# Reading a Binder Interface Edit by Edit: A Thioredoxin Domain-Containing Protein

The target is a thioredoxin domain-containing protein from a viral metagenome.

Target sequence: MPALPLLTELRDRAHFAEVLQKNPGLFIVKFGAEWCGPCKKIEGLVHEWFEQTNEKVQCAVIDVDEAFDVYAFLKSKKMVNGIPAILCYEKGNINYVPNDVVIGADPEQVGAFFTRCLSKVM

Starting binder sequence: DDDDDDDEDEFYDWLREQRKLYKQGKADPEFAAVYAAHTEDGGFDEEFMKKLRRLFKKWKKRKQQ

Predicted structure:
């Protein structure tokens, strides 16, 4: 189990901003969908990484169909370019521009992303 | 063009509302058709986004009368 409860909902852009303001150290969010084959490829890997986080990391797993406006906003700003997409926000960053991102389902790139991010709080 | 951040915020608010209504079977029919198609071939591309913005403007004009 992750040290902090996993978020599964981003209700709107205001809620997204609220999560960034309450960031305990890192906010790491994965965007995916049930219809997304590549998302399934890395689901277990991402889950294992999330389970290893401490209380300085707020993790989220978000279905883009349940956070349609938030994902559309990020896409329009060119912060994401497809799914799966995993974004990392460091505490103090209250802007939609993530500190780090990985797009796609390459396990090596996903692993490298988590290694980079978690080094900042561990 | 108005270059109005309020129009942009309204667009995303509209998207949120239409998605909620879609789950209830009450969304604007044109939105519902466009949204239902987005899962077939990679989802969120530029053409999909352009369609949504066009539908928003159409919906807003209809609402304003």
């Amino acid at each position: 189990m992750p040290a902090l409860p996993l978020l599964t909902e981003l209700r709107d852009r205001a809620h997204f901003a609220e999560v960034l303001q309450k960031n305990p150290g890192l906010f790491i969010v994965k965007f995916g969908a049930e219809w997304c084959g590549p998302c399934k490829k890395i689901e277990g890997l991402v889950h294992e990484w999330f389970e290893q986080t401490n209380e300085k990391v707020q993790c989220a797993v978000i279905d883009v169909d349940e956070a349609f406006d938030v994902y559309a906003f990020l896409k329009s700003k060119k912060m994401v370019n497809g799914i799966p997409a995993i974004l990392c926000y460091e505490k103090g960053n209250i802007n939609y521009v993530p500190n780090d991102v990985v797009i796609g389902a390459d396990p090596e790139q996903v692993g490298a992303f988590f290694t980079r991010c978690l080094s900042k709080v561990m | 063009d108005d270059d109005d951040d309020d129009d942009e915020d309204e667009f995303y608010d509209w998207l949120r509302e239409q998605r909620k209504l879609y789950k209830q079977g009450k969304a604007d029919p044109e939105f519902a058709a466009v949204y239902a198609a987005h899962t077939e071939d990679g989802g969120f591309d530029e053409e999909f986004m352009k369609k949504l913005r066009r539908l928003f403007k159409k919906w807003k004009k209809r609402k304003q009368q």

Every structure and effect described here was computed with a structure prediction model, not measured, and real binding may differ.

## The first helix and Arg53

The first candidate took the starting design as its parent sequence and carried Tyr12Phe + Arg53Phe. Predicted affinity: flat. Tyr12, on the binder's first helix, had packed against the target's Arg13, Ala72 and Phe73 and hydrogen-bonded to Ser76. Phe12 kept the packing but, having no hydroxyl, lost the hydrogen bond. Arg53, on the third helix, had also hydrogen-bonded to Ser76, while Phe53 found no lasting partner on the target. The likely reading is that the aromatic ring at position 12 matters more than its hydroxyl. The parent sequence stayed as it was.

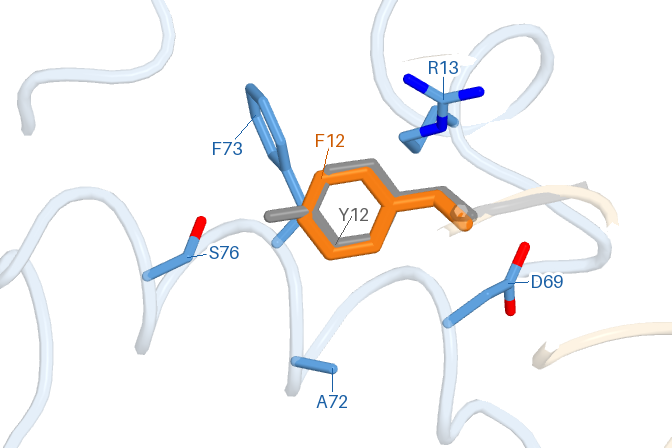
Close-up of Tyr12Phe beside the target's Arg13, Asp69, Ala72, Phe73 and Ser76, with the old side chain in gray, the new one in orange and the target's residues in blue. These views use one predicted model apiece and draw its polar contacts as dashes; the text follows the consensus of the predictions, so the two can differ.

The second candidate paired Asp9Glu + Arg53Thr. Binding with this pair was predicted to worsen. In the parent, Asp9 on the first helix met the target's Arg13 twice over, through a backbone hydrogen bond and a side-chain salt bridge. Arg53 again supplied the hydrogen bond to Ser76. With both edits in place, the model could not settle on a dependable placement, so there were no new contacts to read. Glutamate keeps the negative charge but is longer, which may suit Arg13 less well, though the pair leaves the blame unassigned. The parent was kept.

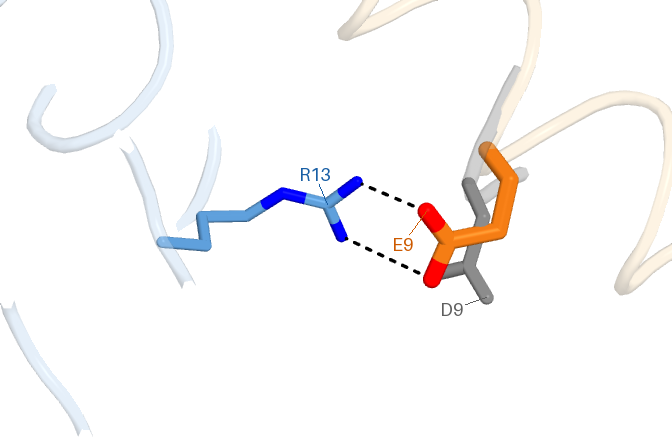
Close-up of Asp9Glu beside the target's Arg13.

## Around the target's Phe68

Next came Tyr35Ile + Phe44Gln. My guess is that this pair weakens binding severely. Tyr35, on the binder's second helix, had hydrogen-bonded to the target's Asp65 and packed on Phe68. Phe44, in the loop before the third helix, had rested on Phe68, Tyr71 and Ala72. The edited binder had no reliable predicted pose. Isoleucine cannot hydrogen-bond through its side chain, and glutamine puts a polar group where a greasy ring had been. Either change could plausibly hurt, and the pair doesn't separate them. The parent sequence carried on unchanged.

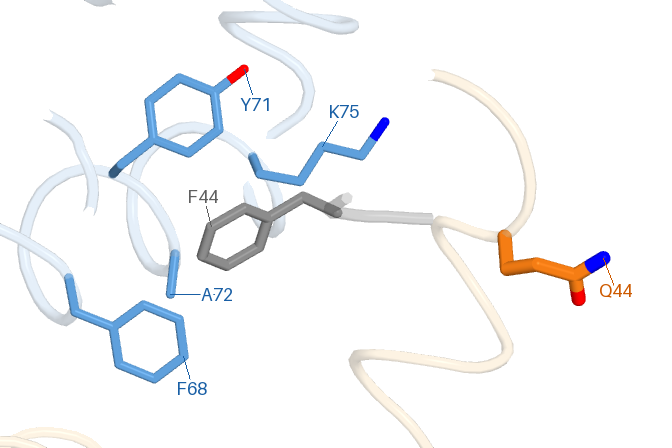
Close-up of Phe44Gln, laid onto the earlier design's pose, beside the target's Phe68, Tyr71, Ala72 and Lys75.

The fourth candidate made a single edit, Arg16Ser. Predicted affinity: down, and by a wide margin. Arg16 sits on the first helix, where its side chain had hydrogen-bonded to the backbone of the target's Arg11, formed a salt bridge with Asp12 and packed on Asp12 and Asp69. Serine is short and uncharged, so it probably cannot replace that reach or that attraction to acidic residues. The model gave no trustworthy pose for the variant, and the parent stayed in place.

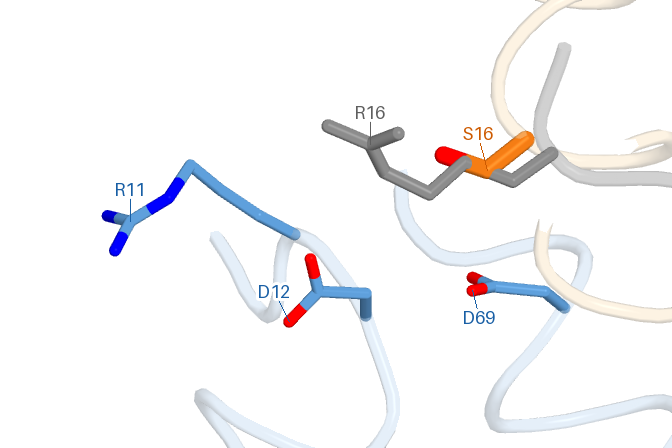
Close-up of Arg16Ser beside the target's Arg11, Asp12 and Asp69.

Phe44Lys + Phe48Leu followed. Binding with these edits was predicted to worsen greatly. Phe44 had packed on the target's Phe68, Tyr71 and Ala72 from the loop, and Phe48 had packed on Phe68 from the third helix. Neither new side chain could be placed with confidence. Lysine brings a charge to a largely nonpolar patch, which is the more obvious mismatch, while leucine stays nonpolar but gives up the ring. Because they were made together, their shares of the loss are unknown. The parent was retained.

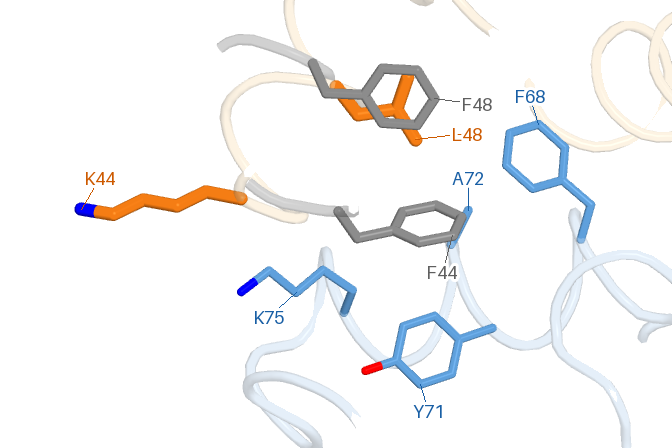
Close-up of Phe44Lys + Phe48Leu, laid onto the earlier design's pose, beside the target's Phe68, Tyr71, Ala72 and Lys75.

The sixth candidate held Tyr35Trp + Phe48Arg. My guess is that the combination weakens binding by a large amount. Tyr35 had offered both a hydrogen bond to the target's Asp65 and packing on Phe68, and Phe48 had added its own packing on Phe68. The predicted complex lost its definition once both were changed. Arginine's charge is a poor swap for a nonpolar ring against Phe68, which may account for some of the damage. Tryptophan is aromatic but bulkier than tyrosine, and its effect can't be isolated here. The parent did not change.

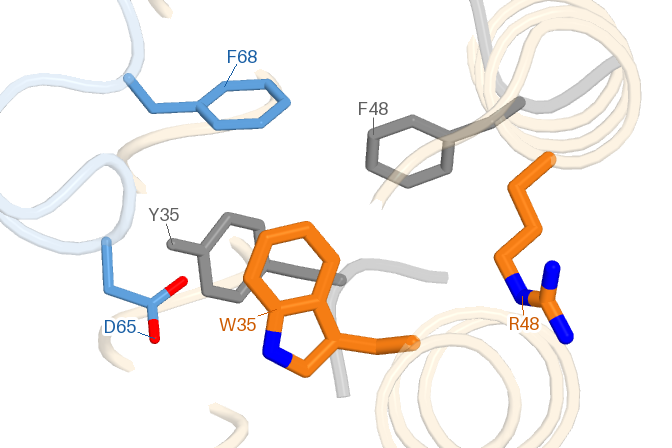
Close-up of Tyr35Trp + Phe48Arg beside the target's Asp65 and Phe68.

## The loop beside Trp35 and the lysines beyond it

The seventh candidate changed one loop residue, Gly43Tyr. Predicted affinity: up. Gly43 had only grazed the target's Trp35, and Tyr43 did little more. Elsewhere, Arg16 gave up its salt bridge with the target's Asp12. Nothing in these contacts explains the gain. Tyrosine is less flexible than glycine, so a steadier loop is one possibility, but only that. The edit was carried forward, and the design with Tyr43 became the parent sequence.

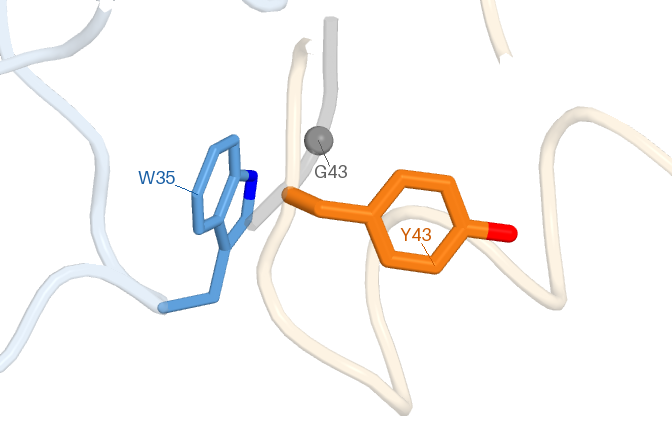
Close-up of Gly43Tyr beside the target's Trp35.

Leu52Met was tried on this new parent. Binding with methionine at position 52 was predicted to worsen markedly. Leu52, on the third helix, had packed against the target's Phe68. Methionine is also nonpolar and not very different in size, yet the model no longer produced a pose worth trusting. Hydrophobic character alone was apparently not enough, and the side chain's shape may matter too. The parent kept its leucine.

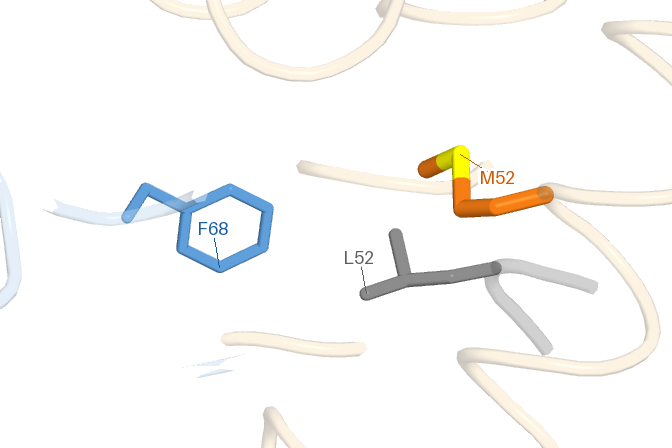
Close-up of Leu52Met beside the target's Phe68.

The ninth candidate combined Gly42Gln + Glu46Asp. My guess is that this pair weakens binding. Gly42, in the loop, had brushed the target's Trp35, and Gln42 made no lasting contact. Glu46, on the third helix, had formed salt bridges with Lys75 and Lys78, of which Asp46 kept only the one with Lys78. The surroundings shifted as well: Glu40 and Tyr43 moved onto Trp35, with Tyr43 also reaching Val64, while His38 and Thr39 came off Trp35 and Met49 came off Lys75. The loss may reflect this rearrangement, but neither edit can be singled out. The parent was left alone.

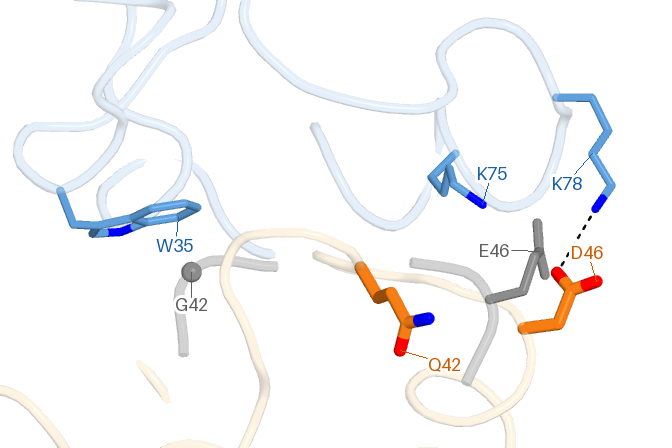
Close-up of Gly42Gln + Glu46Asp beside the target's Trp35, Lys75 and Lys78.

## Tyr12, Arg16 and Leu52

The tenth candidate returned to the first helix with Tyr12Leu. Predicted affinity: sharply down. In the current parent, Tyr12 packed on the target's Arg13, Ala72, Phe73 and Ser76 and hydrogen-bonded to Ser76. Leucine is nonpolar but has no ring, and the model lost confidence in the pose. Phenylalanine at this position, tested earlier alongside Arg53Phe, had kept the packing and roughly held predicted affinity. Together these results suggest that the ring is what counts. The tyrosine stayed in the parent.

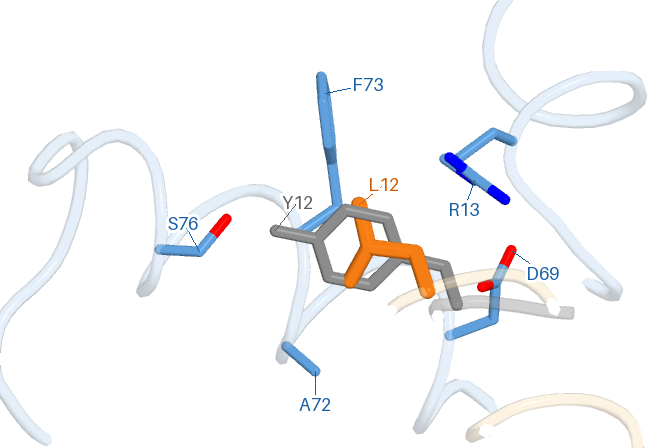
Close-up of Tyr12Leu beside the target's Arg13, Asp69, Ala72, Phe73 and Ser76.

Arg16His came next. Binding with histidine here was predicted to become far worse. Arg16 still hydrogen-bonded through its side chain to the backbone of the target's Arg11 and packed on Asp69, though its salt bridge with Asp12 had already gone. Histidine is shorter than arginine and mostly uncharged at neutral pH, so it likely falls short for the same reasons as serine. No firm pose emerged, and the parent kept Arg16.

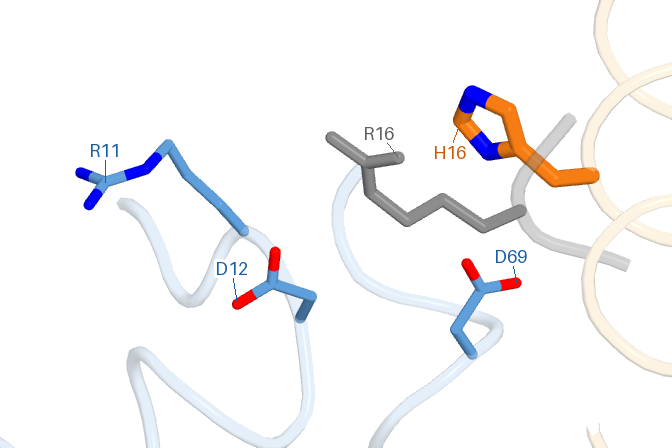
Close-up of Arg16His beside the target's Arg11, Asp12 and Asp69.

The twelfth candidate carried Leu52Gly. My guess is that it weakens binding heavily. Leu52 had packed on the target's Phe68, and glycine has no side chain with which to do so. It also tends to loosen helices, so the harm may not be confined to the contact itself. The predicted placement became unreliable, and the parent was unchanged.

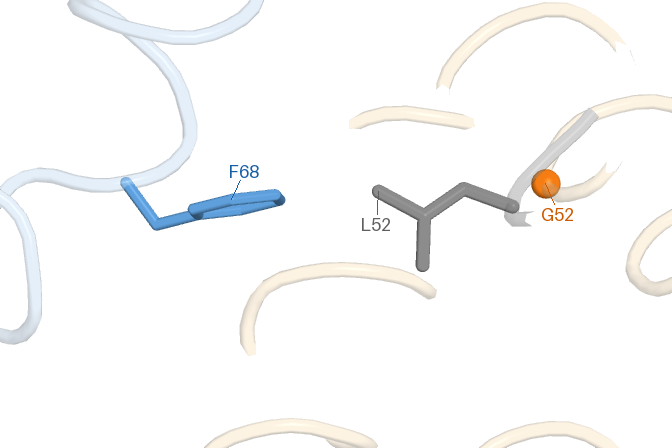
Close-up of Leu52Gly beside the target's Phe68.

## From the target's lysines to Trp35

The thirteenth candidate joined Asp2Glu + Glu46Asp. Predicted affinity: up. Residue 2, near the start of the first helix, had no steady contact with the target before or after. At position 46, glutamate's salt bridges with Lys75 and Lys78 gave way to a single one from aspartate to Lys75. A lost salt bridge doesn't explain a gain, and the contacts offer no other reason. Both edits were carried forward into a new parent sequence, with the credit undivided.

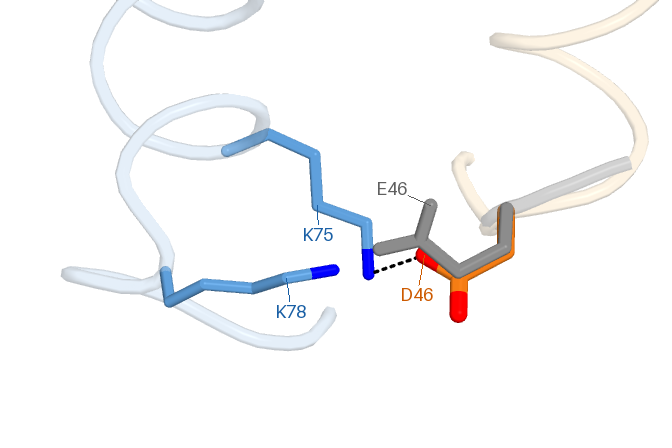
Close-up of Glu46Asp beside the target's Lys75 and Lys78.

His38Gly was next. Binding with glycine at position 38 was predicted to worsen drastically. His38, on the second helix, had packed on the target's Trp35 and hydrogen-bonded to Asp65. Glycine offers no side chain for either role, which probably explains much of the loss. The model found no convincing pose, and the parent held on to its histidine.

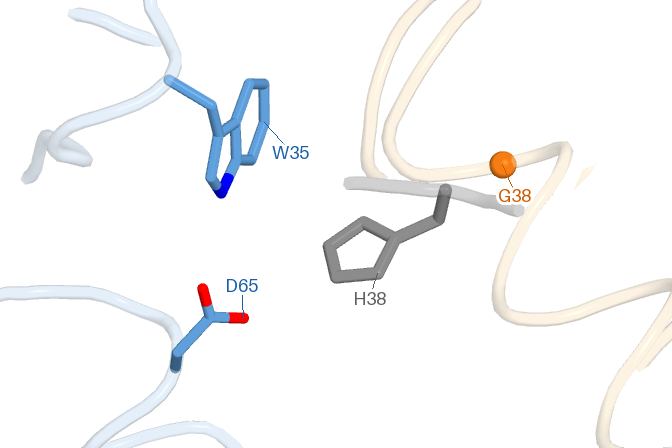
Close-up of His38Gly beside the target's Trp35 and Asp65.

## Leu15, Arg16 and Arg19

The fifteenth candidate carried Leu15Ala. My guess is that the edit weakens binding substantially. Leu15 had packed on the target's Phe68 from the first helix. Alanine is nonpolar too, but much smaller, and probably leaves part of that surface unfilled. The predicted pose could not be relied on, and the parent was kept.

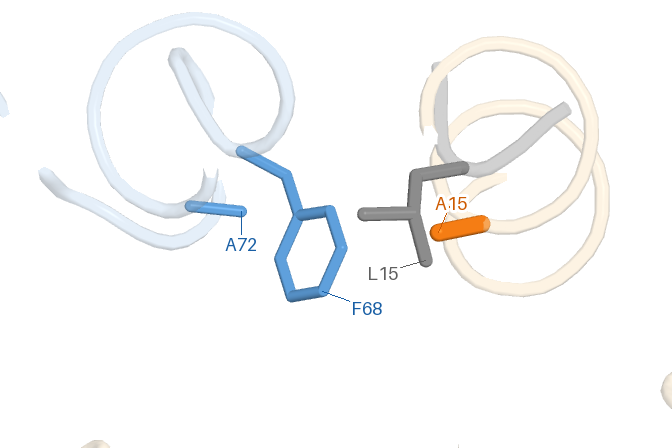
Close-up of Leu15Ala beside the target's Phe68 and Ala72.

Leu15Gly trimmed the same position further. Predicted affinity: down by a large amount. Glycine removes the side chain that had covered the target's Phe68, so the likely cause is again lost nonpolar bulk. As with alanine, the complex had no dependable modelled arrangement. Leu15 remained in the parent.

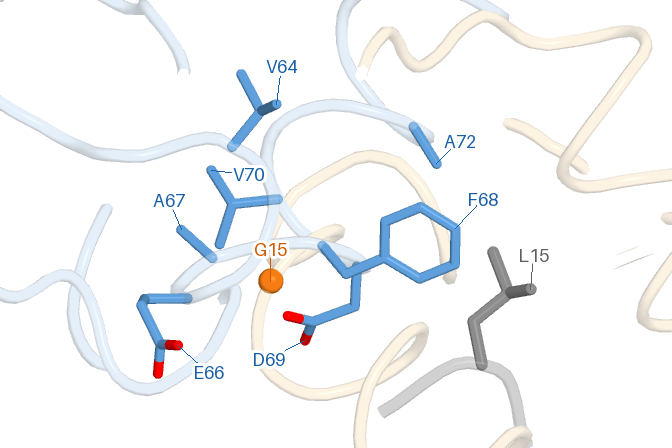
Close-up of Leu15Gly, laid onto the earlier design's pose, beside the target's Val64, Glu66, Ala67, Phe68, Asp69, Val70 and Ala72.

The seventeenth candidate exchanged two arginines, Arg16Val + Arg19Ile. Binding with these edits was predicted to fall far below the parent's. Arg16 had hydrogen-bonded to the backbone of the target's Arg11 and packed on Asp69. Arg19 had hydrogen-bonded to the backbone of Asp65, packed on Asp65 and Phe68, and formed a salt bridge with Glu66. Valine and isoleucine have neither charge nor hydrogen-bonding side chains, a likely handicap beside so many acidic residues. No stable pose was predicted, and the parent kept both arginines.

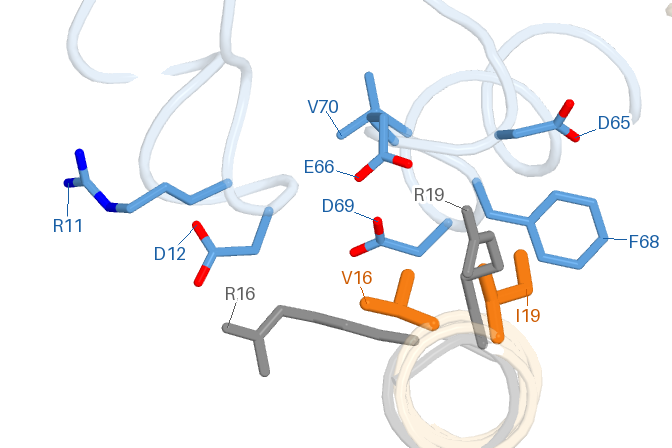
Close-up of Arg16Val + Arg19Ile, laid onto the earlier design's pose, beside the target's Arg11, Asp12, Asp65, Glu66, Phe68, Asp69 and Val70.

## Away from the contact surface

The eighteenth candidate made one edit, Asp41Leu, at the end of the second helix. My guess is that it strengthens binding. Neither aspartate nor leucine made a steady contact with the target, so the interface doesn't say why. An effect on the binder's own fold is possible but untested. Leu41 was carried forward into the parent sequence.

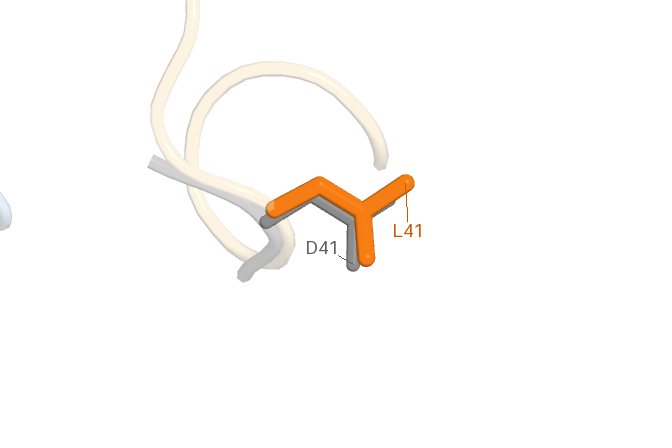
Close-up of Asp41Leu, with no target residue close enough to be drawn.

The nineteenth candidate paired Asp5Glu + Glu17Asp, both on the first helix. Predicted affinity: up. Each edit swapped one acidic residue for the other, preserving charge and changing only length. Neither position touched the target steadily before or after, so the contacts leave the gain unexplained. Both edits were carried forward.

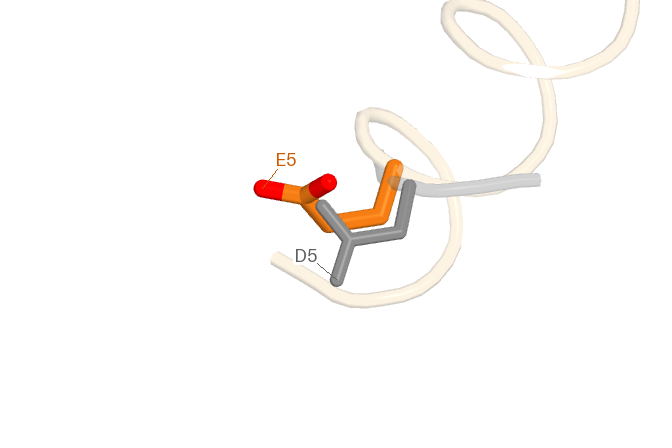
Close-up of Asp5Glu, with no target residue close enough to be drawn.

That last candidate is the overall best, predicted to bind far better than the starting design. It carries Asp2Glu, Asp5Glu, Glu17Asp, Asp41Leu, Gly43Tyr and Glu46Asp.

Final binder sequence: DEDDEDDEDEFYDWLRDQRKLYKQGKADPEFAAVYAAHTELGYFDDEFMKKLRRLFKKWKKRKQQ

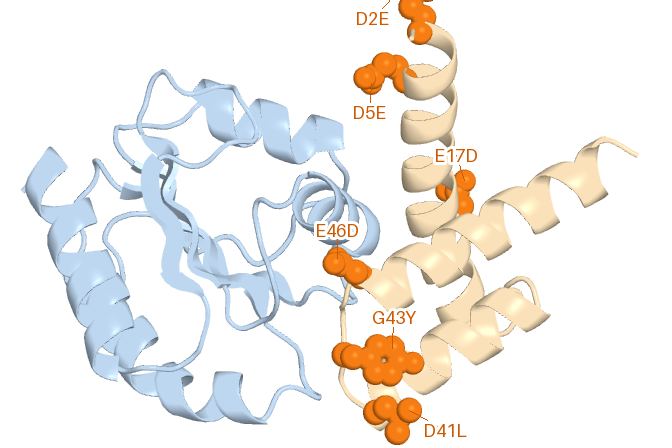
The whole final complex, with the target in pale blue, the binder in pale orange and the side chains that differ from the start shown as orange spheres.

## What this target wants from a binder

The predictions favor a nonpolar cluster over the target's Phe68. Leu15 and Leu52 are the clearest parts of it: every replacement tried at either position, alone, was predicted to do great harm, even methionine for Leu52. Phe44, Phe48 and Tyr35 belong to the same region. Their replacements also fared badly, but always in pairs, so the case for each is weaker. Polar or charged side chains facing Phe68 look like a poor bet.

Position 12 favors an aromatic ring against Ala72 and Phe73, and its hydroxyl seems less important. Position 16 favors arginine, since serine and histidine each failed alone. Arg19 probably matters as well, though it was tested only alongside Arg16. His38 appears valuable for bridging Trp35 and Asp65, at least compared with glycine. Asp9 is well matched to Arg13, but its one test was shared with an edit to Arg53, whose own hydrogen bond to Ser76 may be dispensable.

Position 46 favors an acidic residue facing the lysines, with the choice between aspartate and glutamate unsettled. The gains came from the loop, from position 46 and from residues that don't touch the target. For this target, then, the predictions favor leaving the central contacts alone and exploring around them.